User: An exposed aspartate stands out at this site on a VapC family toxin from Brevundimonas sp., and the binder is a nanobody.

Target: MSTIILDSNVLLWWMAGEDRLLRTGWIERIDTQPGMSLSVVSPWELWVRVGTGKLVLPPAFDRVLAEARFDLLPISVADGRRAGLLPLLHKDPFDRMIIAQALNRDATVVTGDKDFAQYGVRTILV

Starting nanobody: EVQLQASGGGFVQPGGSLRLSCAASGATSSNDAEGWFRQAPGKEREFVSAISNGGGETHYYADSVKGRFTISRDNSKNTVYLQMNSLRAEDTATYYCAWLLRSSFTPARLYWGQGTQVTVSS

The two are predicted to dock like this:
């Protein structure tokens, strides 16, 4: 069974109970299935959005992450190398790191972004 | 906490109809979403239909049931209904109602009712 990595927006949609994620069945899957991974860059990206005024997070955000039992993926040197060398199809450094981490681990990314597949990473589009 | 009671399953021949009900009690919110999932033997649970109330009532249907199933709600009874018409053998499954409790102050929580069996066979 391959590793599943959630991108930052899917994490956010799960937290908010967004209709787009509900109708895919992924809210249920994230709540109940083990082996879901999250890059450490996802909380970083979301707090950047808070700091720039583009996002409000609920007060219990950190506690919910801790209780959700995600496997948190640290950034390795190899992850940094691959992220830096990805083709310049997508310039967002957070997305590039998630893609690099997925490629290095032969993992699948759950994402709403159709462009992730351009890097040859397996995706589940939500 | 939200508690859900699902009912209305049964045995029906292909082409028949059934109406499922899901009554909710407990702490609910005006922004909640309510709906139905199903699980056939040996398969993963899949989305069937939902009503979402954030900013206005929106109805969602899986492609496999569009035009055959209709979701509705009776606010006075805090109950959601799934009218299932033109039933097919592939609709055979345990049907679960679900209630997504949403708040701007806490992360959303998904609550489940007991399953109710729908069997479509000649």
């Amino acid at each position: 069974m391959s590793t599943i990595i959630l991108d930052s927006n899917v994490l956010l949609w799960w937290m908010a109970g967004e209709d787009r994620l509900l109708r895919t069945g992924w809210i249920e899957r994230i709540d109940t299935q083990p082996g879901m991974s999250l890059s450490v860059v996802s909380p970083w990206e979301l707090w950047v959005r808070v700091g720039t005024g583009k996002l409000v997070l609920p007060p219990a955000f950190d506690r919910v992450l801790a209780e959700a039992r995600f496997d948190l993926l640290p950034i390795s040197v190899a992850d940094g190398r691959r992220a830096g060398l990805l083709p310049l199809l997508h310039k967002d450094p957070f997305d590039r790191m998630i893609i690099a981490q997925a490629l290095n681990r032969d993992a699948t990314v759950v994402t709403g972004d159709k462009d992730f597949a351009q890097y040859g990473v397996r995706t589940i589009l939500v | 906490e939200v508690q859900l009671q699902a009912s209305g399953g049964g045995f029906v021949q292909p082409g028949g109809s059934l109406r499922l009900s899901c009554a909710a009690s407990g702490a609910t919110s005006s922004n909640d979403a309510e709906g139905w999932f199903r699980q056939a033997p040996g398969k993963e649970r899949e989305f069937v239909s939902a009503i979402s109330n954030g900013g206005g009532e929106t109805h969602y249907y899986a492609d496999s049931v569009k035009g055959r199933f209709t979701i509705s709600r009776d606010n006075s009874k805090n109950t959601v209904y799934l009218q299932m018409n033109s039933l097919r053998a592939e609709d055979t499954a345990t049907y679960y109602c679900a209630w997504l409790l949403r708040s701007s102050f806490t992360p959303a929580r998904l609550y489940w009712g007991q399953g109710t069996q729908v069997t479509v066979s000649s």

How do they meet?

Reply: All structures here are computed, as is every verdict on whether binding rises, falls or holds. Numbering is sequential along each chain, with no antibody scheme. The aspartate is the target's D19, met by the binder's S52, Y60 and R102. CDR3 lies across the target's M15, G17, I27 and V64, while the framework touches R23 and E28. Each trial mutates the template, the best binder so far.

User: Consider S52T with F105E. In CDR2, S52 hydrogen-bonds to D19; in CDR3, F105 grazes the target's P58 and P59. Does the pair raise, lower or preserve binding?

Reply: It sharply lowers predicted binding. No reliable pose emerges, and either mutation could be responsible.

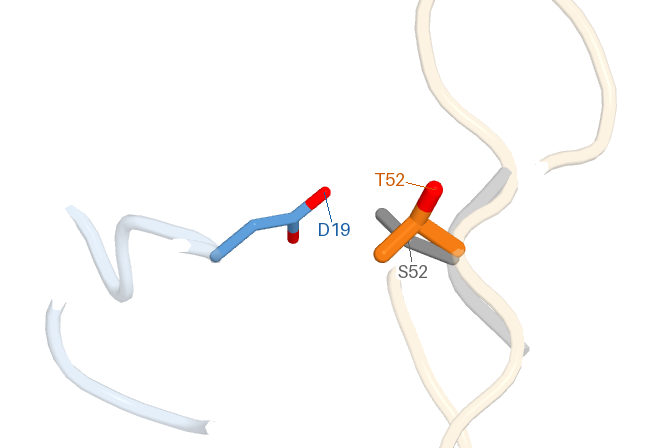
S52T beside D19, overlaid on the template's pose, with the old side chain gray, the new one orange and target residues blue. The close-ups each come from a single predicted structure, whose polar contacts are dashed; a bond that most other predictions lack is treated as absent in the text.

User: Now pair S52T with S104E, replacing a CDR3 serine that brushes the target's P58. Is this a poorer binder than the template?

Reply: Yes, it is predicted to be poorer. T52 keeps the hydrogen bond and presses against D19, while E104 still only brushes P58. The contacts show no obvious loss.

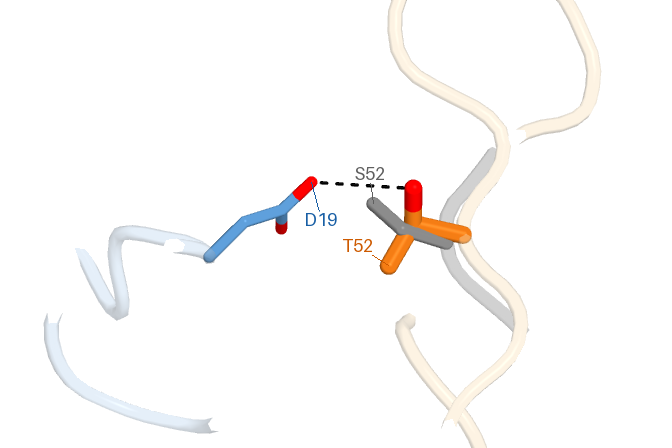
S52T beside the target's D19.

User: F105W with P107Y, where the CDR3 proline rests on the target's M15, P58 and V64: good idea or bad?

Reply: Predicted affinity falls steeply, and the pose becomes uncertain. The larger rings may crowd the interface, though their effects cannot be separated.

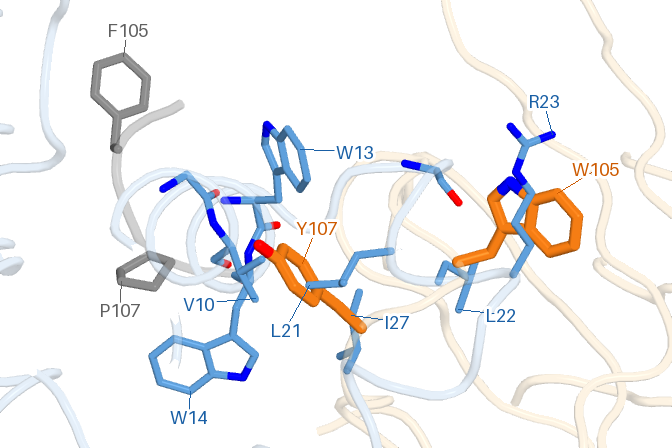
P107Y and F105W overlaid on the template's pose, with target residues including W13, W14 and L22.

User: Would the binder do better or worse with S104E alone, changing only that light touch on P58?

Reply: Neither; predicted binding is similar, and the template stays. E104 makes no lasting target contact. This suggests that S52T caused the loss when the two were paired, perhaps because its extra methyl fits poorly against D19.

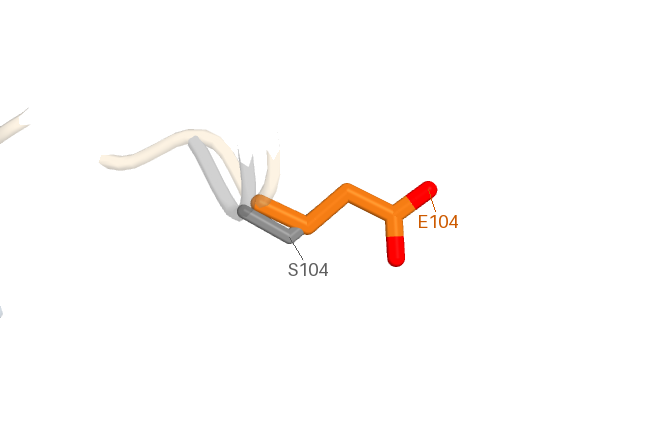
S104E, with no target residue close enough to draw.

User: R102 in CDR3 forms a salt bridge with D19, lies against G17 and hydrogen-bonds to its backbone. Estimate whether R102T improves, impairs or maintains binding.

Reply: It likely impairs it severely, with no dependable pose predicted. Threonine lacks both the charge and the reach for arginine's contacts.

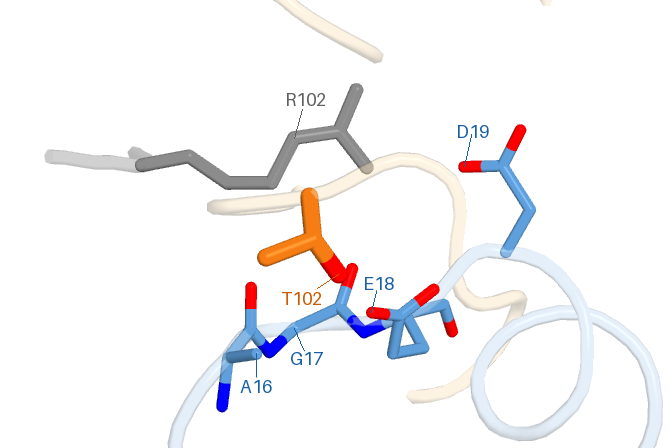
R102T overlaid on the template's pose, near the target's G17 and D19.

User: Is complex formation favoured or disfavoured by F105D, at the ring that skims P58 and P59?

Reply: Strongly disfavoured in the prediction, which settles on no pose. Phenylalanine's faint contacts do not explain so large a loss.

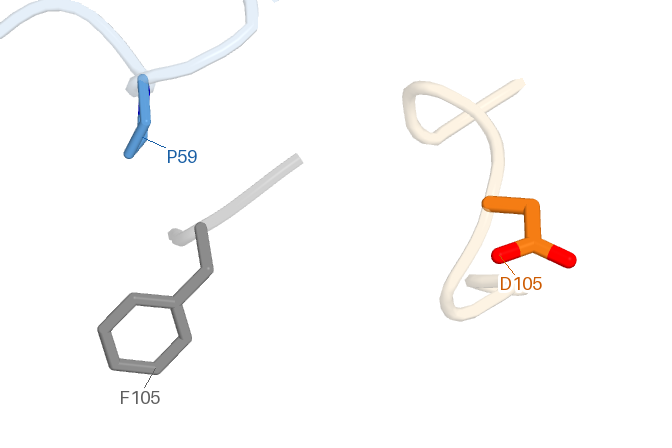
F105D overlaid on the template's pose, near the target's P59.

User: Consider S104Y with A108L. S104 grazes P58, and A108 in CDR3 makes a backbone-to-backbone hydrogen bond with M15. What happens to binding?

Reply: It is predicted to drop sharply, leaving the pose unresolved. Leucine can make the same backbone bond, so added bulk at either position is a plausible cause.

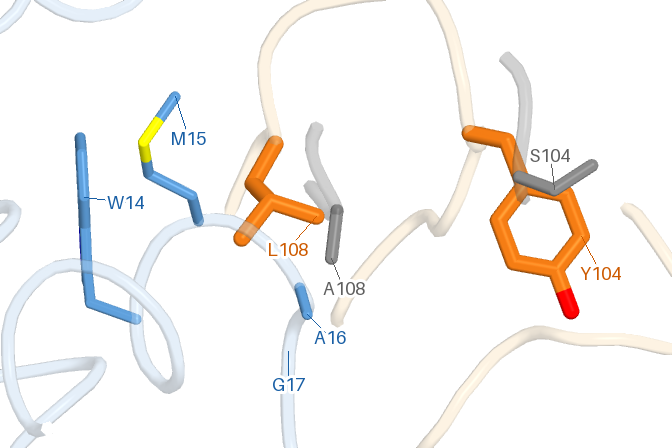
A108L and S104Y, with the target's W14, M15, A16 and G17.

User: P107K with A108L changes the proline on M15, P58 and V64 and the alanine bonded to M15. Is that variant a poorer binder?

Reply: Yes, far poorer by prediction, with no trustworthy pose. Lysine brings charge to a nonpolar patch, and leucine may crowd the backbone pairing, but neither is tested alone.

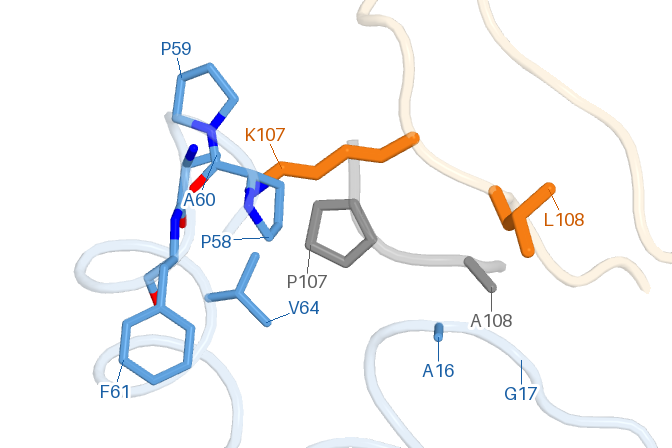
P107K and A108L overlaid on the template's pose, near target residues including P58, F61 and V64.

User: L101 in CDR3 has no stable contact with the target. Is L101K a good idea or a bad one?

Reply: A good idea: predicted affinity rises, and this becomes the template. K101 makes no stable contact either, so the interface does not explain the gain. The effect may be indirect, through the loop's shape or charge.

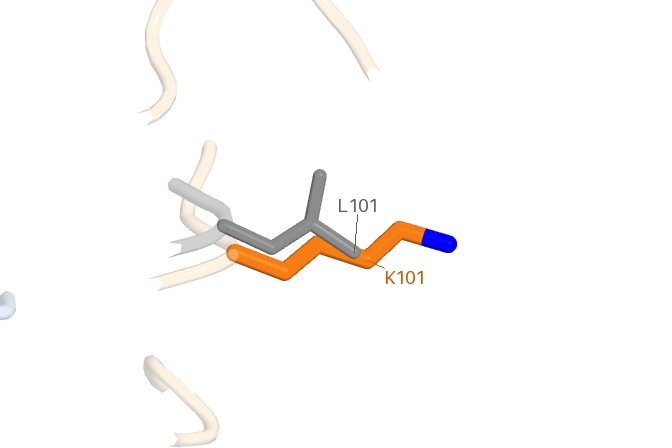
L101K, with no target residue near enough to show.

User: In this template, L110 of CDR3 leans on the target's E28. Would binding be better or worse after L110F?

Reply: Better, according to the prediction, so F110 joins K101 in the template. The ring rests on L22 and I27 as well as E28, probably covering that nonpolar surface more fully.

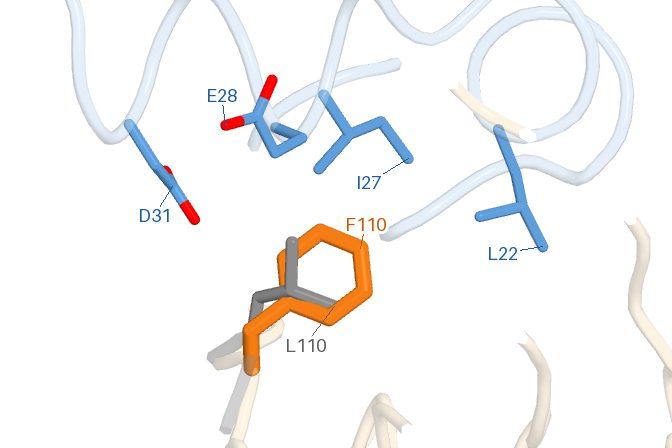
L110F among the target's L22, I27, E28 and D31.

User: Estimate the effect of F105E with P107N. F105 still skims P58 and P59, and P107 sits on M15 and V64.

Reply: It likely improves binding, and both mutations enter the template. E105 lies against P59 and gains a backbone-to-backbone hydrogen bond with the target's A60, while N107 keeps the contacts with M15 and V64. Removing proline may let the loop settle closer, but the credit belongs to the pair. F105E fared badly alongside S52T in the starting design, so context seems to matter.

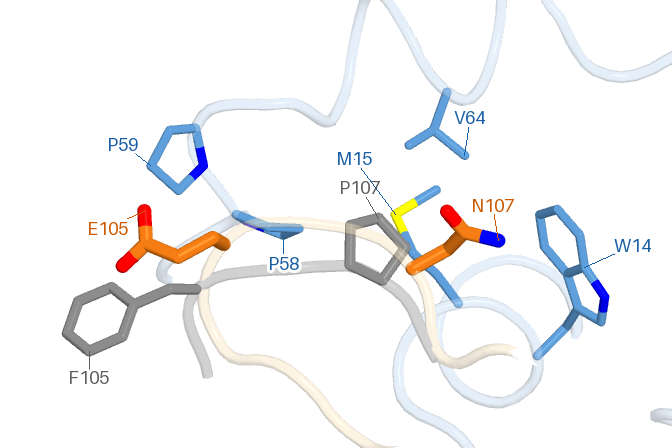
P107N and F105E, with the target's M15, P58, P59 and V64.

User: R102 still bonds to D19 and the G17 backbone. In this remodelled loop, is the complex favoured or disfavoured by R102T?

Reply: Heavily disfavoured, with no credible pose computed. The gains elsewhere apparently cannot replace the arginine.

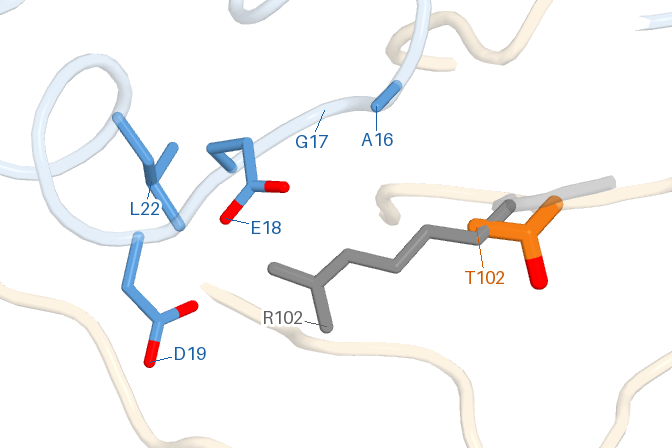
R102T overlaid on the template's pose, near the target's G17, D19 and L22.

User: Consider S52G, at the serine that hydrogen-bonds to D19. Does it raise, lower or preserve binding?

Reply: It greatly lowers predicted binding, and no firm pose remains. Glycine lacks the hydroxyl and may loosen CDR2. Together with the threonine results, this suggests a need for a hydroxyl with little bulk.

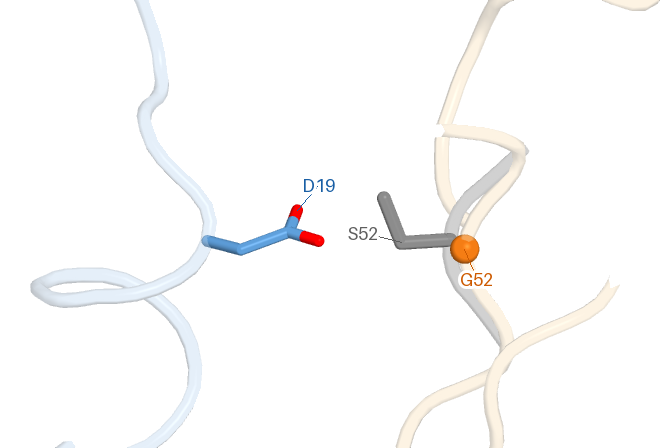
S52G overlaid on the template's pose, beside the target's D19.

User: Is R102A, at the arginine linking D19 and G17, a poorer binder than the template?

Reply: Yes, much poorer in the model, with no clear placement. A methyl group can supply neither the salt bridge nor the hydrogen bond.

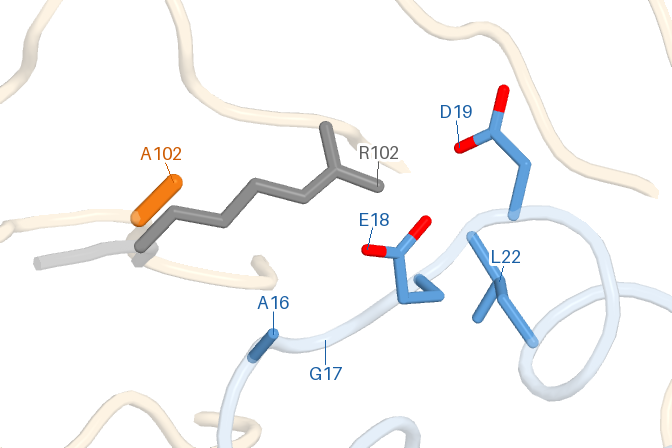
R102A overlaid on the template's pose, near the target's G17 and D19.

User: And R102I, a larger nonpolar group in place of that same partner of D19 and G17: good idea or bad?

Reply: Predicted affinity plunges, again without a convincing pose. Nonpolar bulk seems no substitute for a long, positive hydrogen-bond donor.

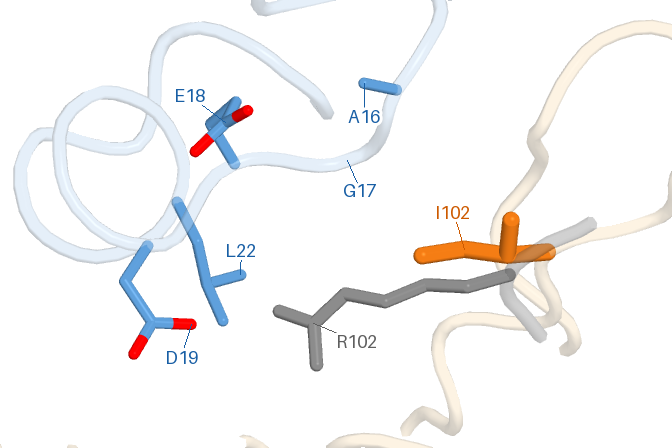
R102I overlaid on the template's pose, near the target's G17, E18 and D19.

User: E105 rests on P59 and pairs with the A60 backbone. Would binding be better or worse after E105R?

Reply: Far worse, the prediction says, and the pose is uncertain. Reversed charge or extra length may unsettle the loop, although E105 has no salt bridge with the target to lose.

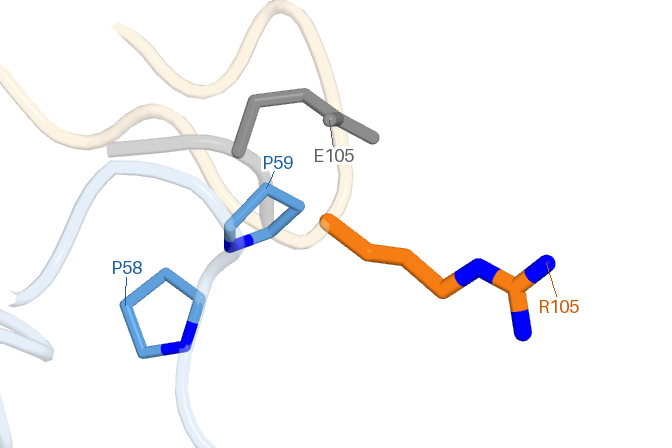
E105R overlaid on the template's pose, near the target's P58 and P59.

User: Estimate whether E105Y, at that same contact with P59 and A60, improves, impairs or maintains binding.

Reply: It likely impairs it greatly. Y105 still touches P59, but the modelled bond to A60 disappears, perhaps because the ring shifts the backbone.

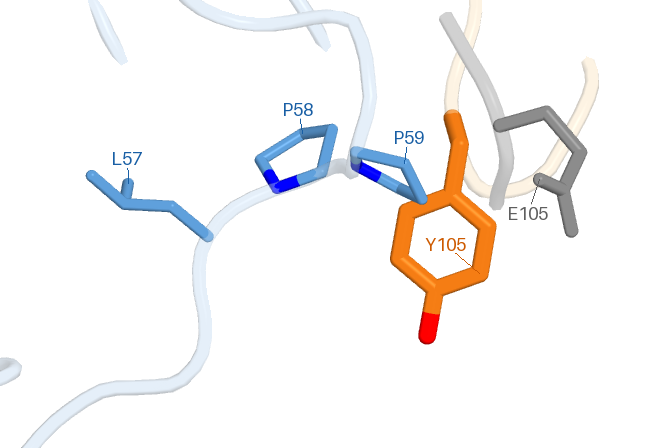
E105Y beside the target's L57, P58 and P59.

User: Which design comes out best overall?

Reply: The one carrying L101K, F105E, P107N and L110F. It is predicted to bind far better than the start, with a confidently modelled interface.

Final nanobody: EVQLQASGGGFVQPGGSLRLSCAASGATSSNDAEGWFRQAPGKEREFVSAISNGGGETHYYADSVKGRFTISRDNSKNTVYLQMNSLRAEDTATYYCAWLKRSSETNARFYWGQGTQVTVSS

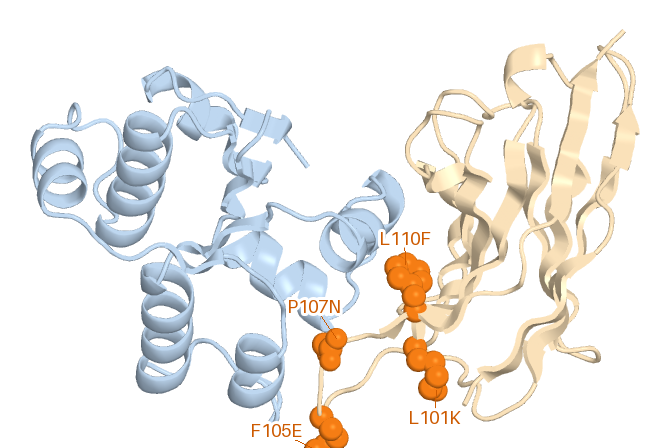
The final complex, with the target pale blue, the binder pale orange and the changed side chains as orange spheres.

User: What does this target want from a binder?

Reply: The predictions favour surrounding the target's D19 with polar partners: arginine at binder position 102, which also reaches G17, and serine at 52. The binder's Y60 contributes there too, but is never varied. They also favour phenylalanine at 110 over the target's L22 and I27, and the binder's E105 and N107 together, lying along P59, M15 and V64. Backbone bonds from the binder's E105 to A60 and from its A108 to M15 appear to hold the loop. Lysine is preferred to leucine at 101, while 104 tolerates glutamate.

The predictions argue against short or nonpolar side chains at 102, threonine or glycine at 52, and arginine or tyrosine in place of E105. F105D also fares poorly in the starting loop. Extra bulk at 107 and 108 looks risky, though that evidence comes only from paired mutations.